Scientist: The target is endoribonuclease YoeB from an unclassified Synechococcus: MWRLLFTKDAEKDMANLFSVAPSTRKKVLELLQTIQEDPRRPPYKALKGDLKGALSRRVNHKHRLVYEILPEEKLVKMIPALTHYGD

The starting antibody Fv, with heavy (H:) and light (L:) chains each numbered sequentially, is: VH: QVQLVQSGAEVKKPGASVKVSCKASGYSYKSDEMNWMRQAPGQGLEWMGWINILVGDPTYADKFQGRVTFTLDTSISTAYMELSRLRSDDTAVYYCARMRIPSREDPQQNEIWGQGTLVTVSS VL: DVVMTQSPLSLPVTLGQPASISCRSSQSLLWAGGKSLLHWYLQKPGQSPQLLIYLASTRASGVPDRFSGSGSGTDFTLKISRVEAEDVGVYYCMQTLEVPETFGQGTKLEIK

Modelled complex:
Amino acid sequence: MWRLLFTKDAEKDMANLFSVAPSTRKKVLELLQTIQEDPRRPPYKALKGDLKGALSRRVNHKHRLVYEILPEEKLVKMIPALTHYGD
Amino acid sequence: QVQLVQSGAEVKKPGASVKVSCKASGYSYKSDEMNWMRQAPGQGLEWMGWINILVGDPTYADKFQGRVTFTLDTSISTAYMELSRLRSDDTAVYYCARMRIPSREDPQQNEIWGQGTLVTVSS
Amino acid sequence: DVVMTQSPLSLPVTLGQPASISCRSSQSLLWAGGKSLLHWYLQKPGQSPQLLIYLASTRASGVPDRFSGSGSGTDFTLKISRVEAEDVGVYYCMQTLEVPETFGQGTKLEIK
Repeated sequence: MWRLLFTKDAEKDMANLFSVAPSTRKKVLELLQTIQEDPRRPPYKALKGDLKGALSRRVNHKHRLVYEILPEEKLVKMIPALTHYGD
Repeated sequence: QVQLVQSGAEVKKPGASVKVSCKASGYSYKSDEMNWMRQAPGQGLEWMGWINILVGDPTYADKFQGRVTFTLDTSISTAYMELSRLRSDDTAVYYCARMRIPSREDPQQNEIWGQGTLVTVSS
Repeated sequence: DVVMTQSPLSLPVTLGQPASISCRSSQSLLWAGGKSLLHWYLQKPGQSPQLLIYLASTRASGVPDRFSGSGSGTDFTLKISRVEAEDVGVYYCMQTLEVPETFGQGTKLEIK
């Protein structure tokens, strides 16, 4: 099982997501559990450009979880989401 | 400065349950785990498990699986450890400790321990 | 489970003299970057444990430089260059590589 590492900025993003709606909170927790079990289990989107090497998973029509896999440390680093519709 | 303040000593009979609280003052969410340890009188330290503070997903040592439950109440910055079906050999001081997940990017460690809670299990 | 074995379990020391505590793990504790997930704690009488050394050799904040840690993989040593009265207590090594996380039995340091 992979451990989740949250930066200070990612902590703020998670708190905001948890406050959006009960269904959003439930979906976030399900996705985080999937990431801890197997961070590469489809479906996900591999990001490009400035976030090359990061993966994302859709929470809802507005929000995605963004993370980077650190295999040597057996960690998944949760990254602050960029504000952009359709990310 | 973050401090962890635990609930007071408890005396229980075999078969009962105990719930120990661990309140963080000056608490902020971080990518840390709340760990629970215990120490029987005159004995060494024993790790019981942790709970991820942000996610709330616990990991238990197999020895305690099925008897222990870790929970969080983030509205009051408090973690809980509940141990059920108590036996006399559960008599111990129980500690909570906030521990950082080790990473190469942030290698500094700054652990905060609670003061301990004596739980005595006797007939 | 990873078994952590400390030696000695009782360590009487004369003030101002060096002290050394050994910790051995039943399997390798090597982790990323050549580090080992082995940590040292001191529990002073009547107190909670406090972190002394993490990642085998890195001194925690506020810990005097007379404390040092060494070793890698399975064999680790904590050294105190000159023991002071405030160093009295029980020293524990701990591994955090494998679940369940485990402690050594403890080494009680006393001034003789």

Colleague: Every structure and outcome here is a computed prediction, and none comes from measurement.

Scientist: What does L:Trp31→Tyr do in CDR-L1?

Colleague: This mutant is predicted to bind much more weakly. The tryptophan rests against target Glu73 and hydrogen-bonds to its backbone, whereas the tyrosine mutant cannot be placed reliably on the target. Tyrosine is aromatic too, but probably cannot match the indole's broad surface and the position of its NH donor.

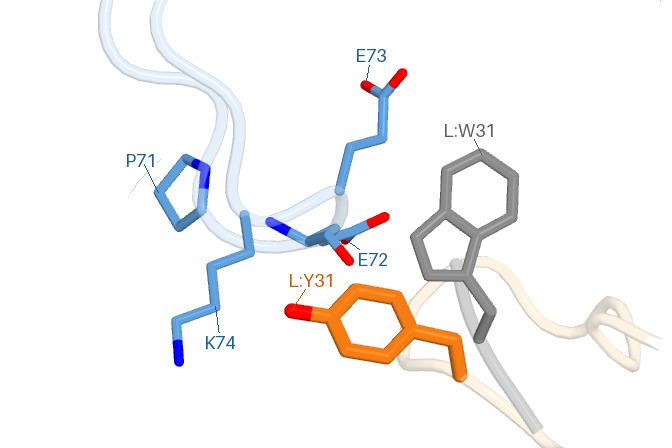
L:Trp31→Tyr overlaid on the earlier pose near target Pro71 to Lys74, with the old side chain gray, the new one orange and target residues blue. Dashes in these pictures mark polar contacts in a single prediction; the text goes by what most predictions agree on, which may be fewer bonds.

Scientist: And H:Lys30→Glu, in CDR-H1?

Colleague: That is expected to reduce affinity sharply. The lysine's backbone hydrogen-bonds to target Glu11, and the mutant has no dependable binding geometry. Glutamate has the same backbone, so the likely trouble is a negative side chain beside an acidic target residue.

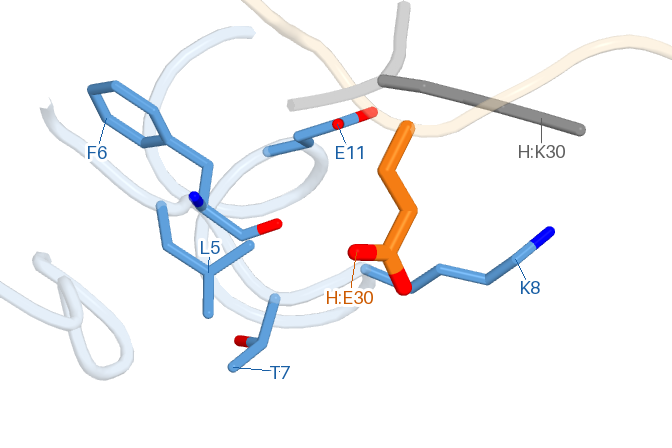
H:Lys30→Glu with target Leu5, Phe6, Thr7, Lys8 and Glu11.

Scientist: What about its neighbour, H:Tyr29→Asn?

Colleague: Weaker binding is predicted. The tyrosine only grazes target Glu11, and the mutant's placement is uncertain, so direct contacts explain little. The ring may help support the shape of CDR-H1.

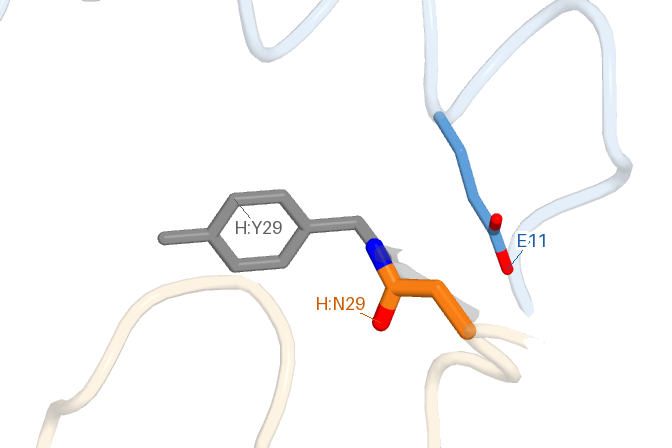
H:Tyr29→Asn beside target Glu11.

Scientist: How does H:Ser103→Asn fare in CDR-H3?

Colleague: It is predicted to bind more weakly, so the starting design remains the baseline. Serine lightly brushes target Leu5, Glu73 and Leu75, and with asparagine no trustworthy complex emerges. Perhaps a larger side chain is hard to accommodate there.

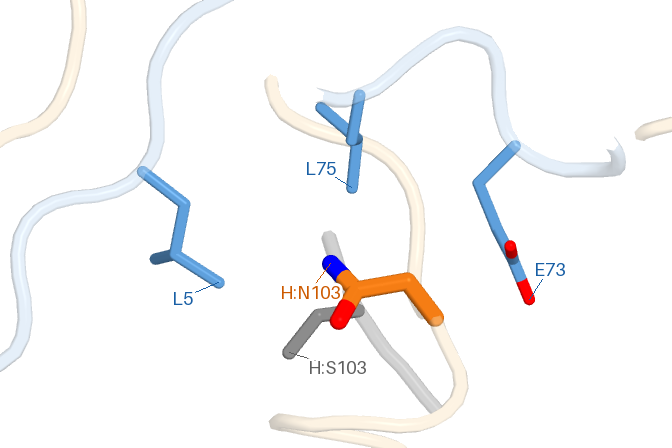
H:Ser103→Asn among target Leu5, Glu73 and Leu75.

Scientist: What happens with H:Asp57→Leu in CDR-H2?

Colleague: The mutant is predicted to bind much more tightly and becomes the baseline. Aspartate hardly reaches target Gln36, while leucine lies against Leu29, Leu32 and Gln33 on a target helix. That largely nonpolar patch plausibly prefers a hydrocarbon to a carboxylate, which is costly to strip of water.

The antibody also shifts on the target. H:Glu33 now packs against target Arg3, H:Trp50 meets target Met1, and H:Arg100 hydrogen-bonds to the backbone of target Leu4. Meanwhile H:Arg104 loses its contacts with target Glu72 and Glu73. The gain may therefore reflect the whole rearrangement.

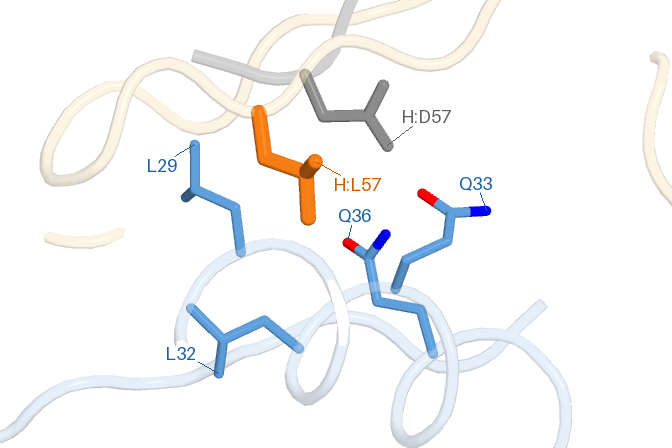
H:Asp57→Leu with target Leu29, Leu32, Gln33 and Gln36.

Scientist: On that baseline, what does H:Val55→Asp do?

Colleague: A large drop in affinity is expected. Valine sits against target Leu29 and Leu32, and its backbone hydrogen-bonds to target Arg25. The mutant finds no convincing pose. Aspartate is similar in size, but presumably forces a charge into the hydrophobic patch that CDR-H2 covers.

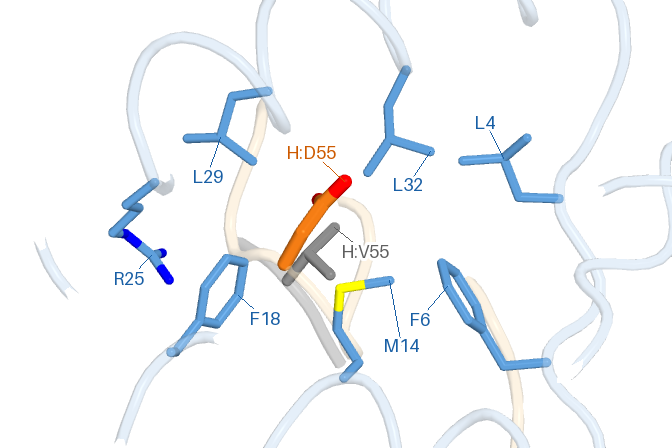
H:Val55→Asp overlaid on the earlier pose, with target residues including Phe6, Arg25, Leu29 and Leu32.

Scientist: And H:Glu33→Asp, back in CDR-H1?

Colleague: This one is predicted to bind more weakly. Both acids pack against target Arg3 and form a salt bridge with it, and the mutant even adds a hydrogen bond from H:Asn35 to that arginine. The contacts do not explain the loss, though glutamate's extra methylene might allow a more relaxed geometry.

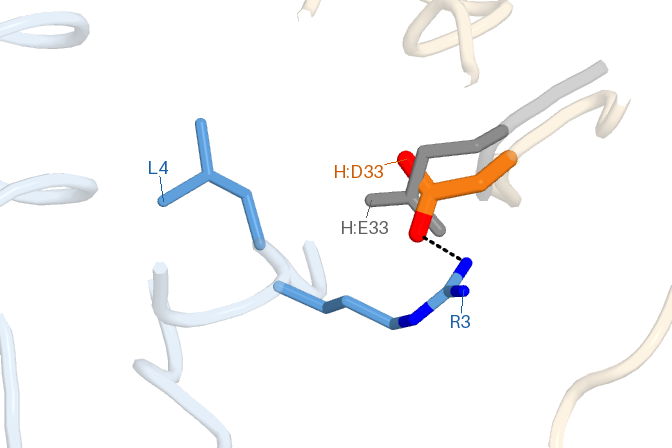
H:Glu33→Asp near target Arg3 and Leu4.

Scientist: What comes of L:Leu97→Phe in CDR-L3?

Colleague: Predicted affinity is essentially unchanged, and leucine stays. Either residue hydrogen-bonds to target Lys74 through its own backbone, which may be why the swap matters little. Elsewhere, H:Arg104 gains salt bridges to target Glu72 and Glu73, while H:Arg100 loses its packing against target Leu75.

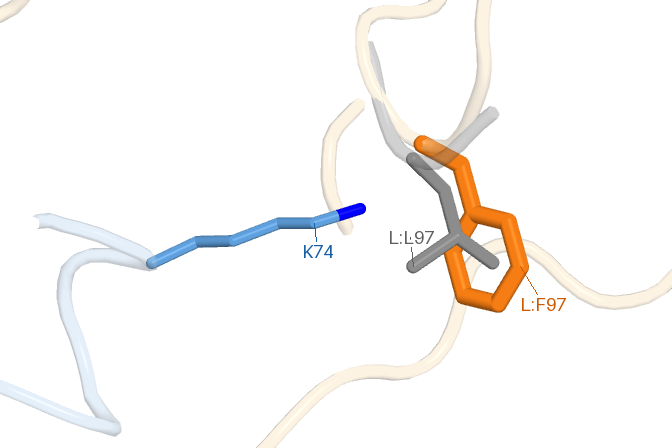
L:Leu97→Phe beside target Lys74.

Scientist: How about L:Trp31→Asn?

Colleague: The mutation is expected to reduce affinity. In the current baseline, tryptophan packs against target Trp2 and Lys74 and hydrogen-bonds to the backbone of target Pro71. Asparagine bonds to the backbone of target Glu72 instead, but supplies none of the packing. Together with the tyrosine mutant, this suggests that the site favors the indole's combination of size, shape and hydrogen bonding.

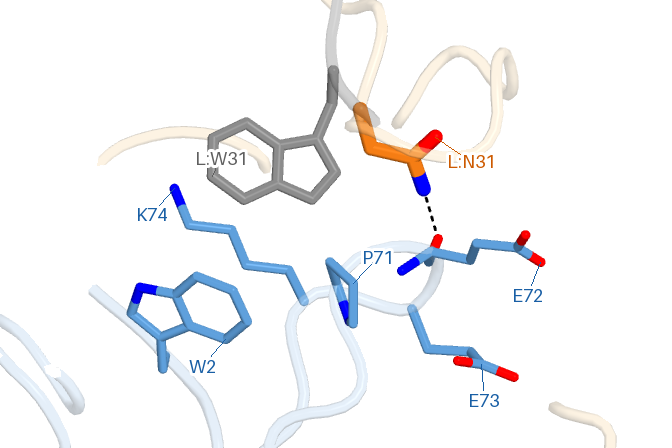
L:Trp31→Asn with target Trp2 and Pro71 to Lys74.

Scientist: What is the effect of H:Pro58→Asn in CDR-H2?

Colleague: Much weaker binding is predicted. Both residues merely skim target Gln33, so the contacts offer no explanation. Proline restricts the backbone, and it may hold the adjacent H:Leu57 in position against the helix.

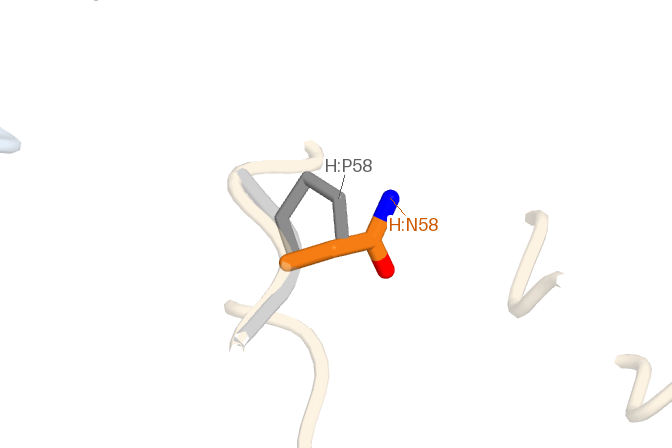
H:Pro58→Asn, with no target residue near enough to be drawn.

Scientist: And L:Glu101→Phe, in CDR-L3?

Colleague: That mutant is predicted to bind more weakly. Glutamate forms a salt bridge with target Arg3, while phenylalanine makes no lasting contact with the target. H:Arg100 also comes away from target Leu75. The target's arginine seems to benefit from an acidic partner on each antibody chain.

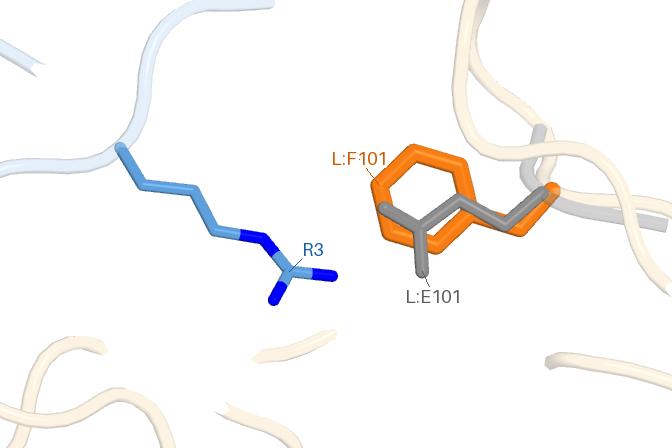
L:Glu101→Phe near target Arg3.

Scientist: What does H:Ser103→Arg give?

Colleague: It is expected to reduce affinity greatly. Serine now nestles against target Glu73. Arginine keeps that contact and reaches target Leu75, but brings its positive charge close to target Arg3. H:Arg100 also loses its hydrogen bond to target Leu4 and its packing against Leu75. Since neutral asparagine is unfavorable here too, crowding may be the shared problem, with repulsion adding to it.

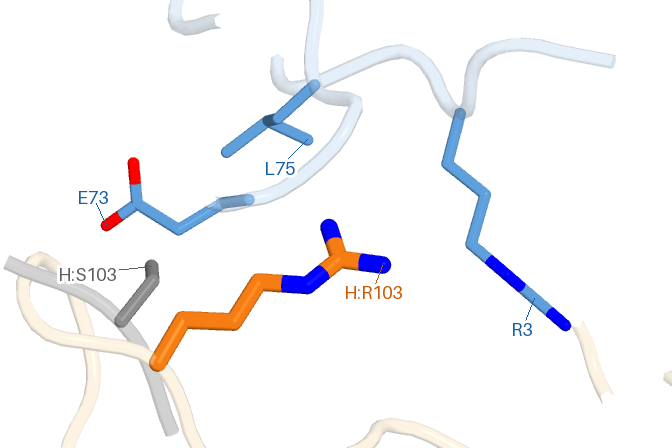
H:Ser103→Arg among target Arg3, Glu73 and Leu75.

Scientist: How does H:Ser31→Asn fare in CDR-H1?

Colleague: Tighter binding is predicted, and the mutation joins H:Leu57 in the baseline. Serine at this stage only packs against target Phe6. Asparagine touches both Leu5 and Phe6 and hydrogen-bonds to the Phe6 backbone, so its longer amide side chain appears well suited to this target strand. Elsewhere, H:Arg104 regains its salt bridge to target Glu72, and H:Arg100 loses contact with target Leu75.

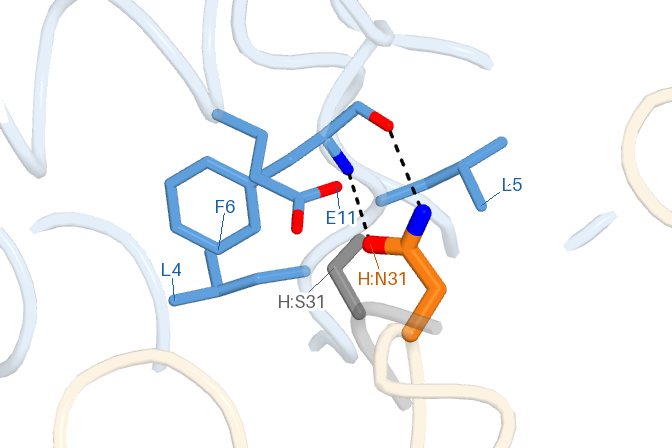
H:Ser31→Asn with target Leu4, Leu5, Phe6 and Glu11.

Scientist: What about H:Arg100→Val in CDR-H3?

Colleague: The mutant is predicted to bind far more weakly. Although the arginine lies near the like charge of target Arg3, it packs against that residue and hydrogen-bonds to the backbone of target Leu4. Valine scarcely reaches Arg3, and its side chain cannot donate a hydrogen bond. Those losses apparently outweigh both the relief from repulsion and a new contact between L:Ala32 and target Pro71.

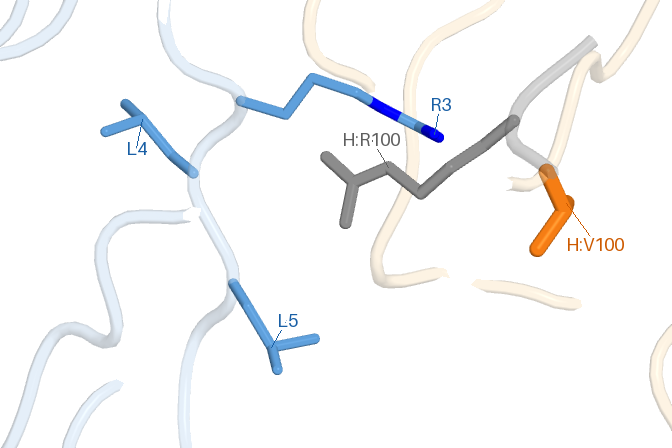
H:Arg100→Val beside target Arg3, Leu4 and Leu5.

Scientist: And H:Pro102→Leu, in the same loop?

Colleague: This mutation is expected to enhance affinity, and it is kept. Proline has no persistent contact with the target, and leucine only brushes target Leu75, which hardly accounts for the gain. Removing proline's backbone constraint might let CDR-H3 settle more comfortably.

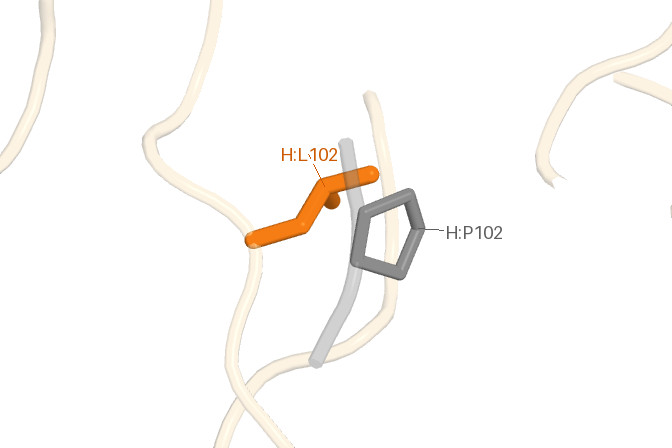
H:Pro102→Leu, with no target residue close enough to appear.

Scientist: Which design comes out best overall?

Colleague: The one carrying H:Ser31→Asn + H:Asp57→Leu + H:Pro102→Leu. It is predicted to bind much more tightly than the starting antibody, and its interface is modelled with confidence. Its sequence is: VH: QVQLVQSGAEVKKPGASVKVSCKASGYSYKNDEMNWMRQAPGQGLEWMGWINILVGLPTYADKFQGRVTFTLDTSISTAYMELSRLRSDDTAVYYCARMRILSREDPQQNEIWGQGTLVTVSS VL: DVVMTQSPLSLPVTLGQPASISCRSSQSLLWAGGKSLLHWYLQKPGQSPQLLIYLASTRASGVPDRFSGSGSGTDFTLKISRVEAEDVGVYYCMQTLEVPETFGQGTKLEIK

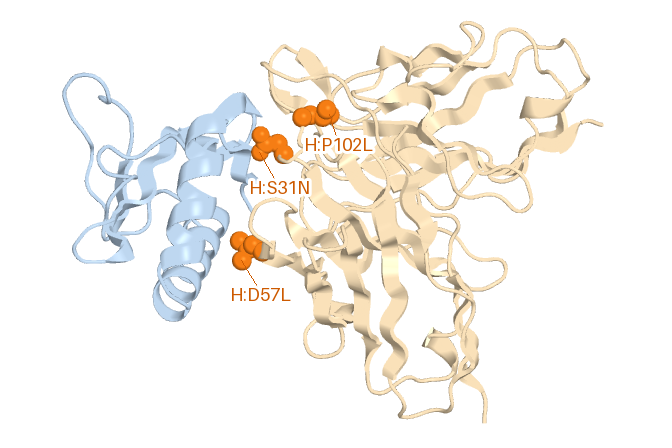
The whole final complex, with the target pale blue, the antibody pale orange and the side chains that differ from the start as orange spheres.

Scientist: So what does this target want from a binder?

Colleague: The predictions favor hydrophobic side chains in CDR-H2. In the final model, H:Leu54 and H:Val55 cover target Phe6, the valine also meets target Met14, Phe18 and Leu32, and H:Leu57 lies along target Leu32, Gln33 and Gln36.

Along the target strand, they favor charge pairing and backbone hydrogen bonds. H:Glu33 and L:Glu101 form salt bridges with target Arg3, H:Trp50 and H:Ile101 pack against it, and H:Asn31 bonds to the backbone of target Phe6. H:Arg100 is strongly preferred to valine, although its bond to target Leu4 is not evident in the final model.

Around target Glu72 and Glu73, the preference is for the indole of L:Trp31 and the small H:Ser103. Salt bridges surround this region, from H:Arg104, L:Glu98 and H:Glu105 to target Glu72, Lys74 and Lys77 respectively, though no mutant tests them individually.

Scientist: And what should a designer avoid?

Colleague: The predictions argue against acidic side chains at H:30, H:55 and H:57, bulk at H:103, and shortening or removing the acids that meet target Arg3. They also favor keeping H:Tyr29 and H:Pro58 while giving up proline for leucine at H:102, so loop residues that hardly touch the target should not be treated as interchangeable.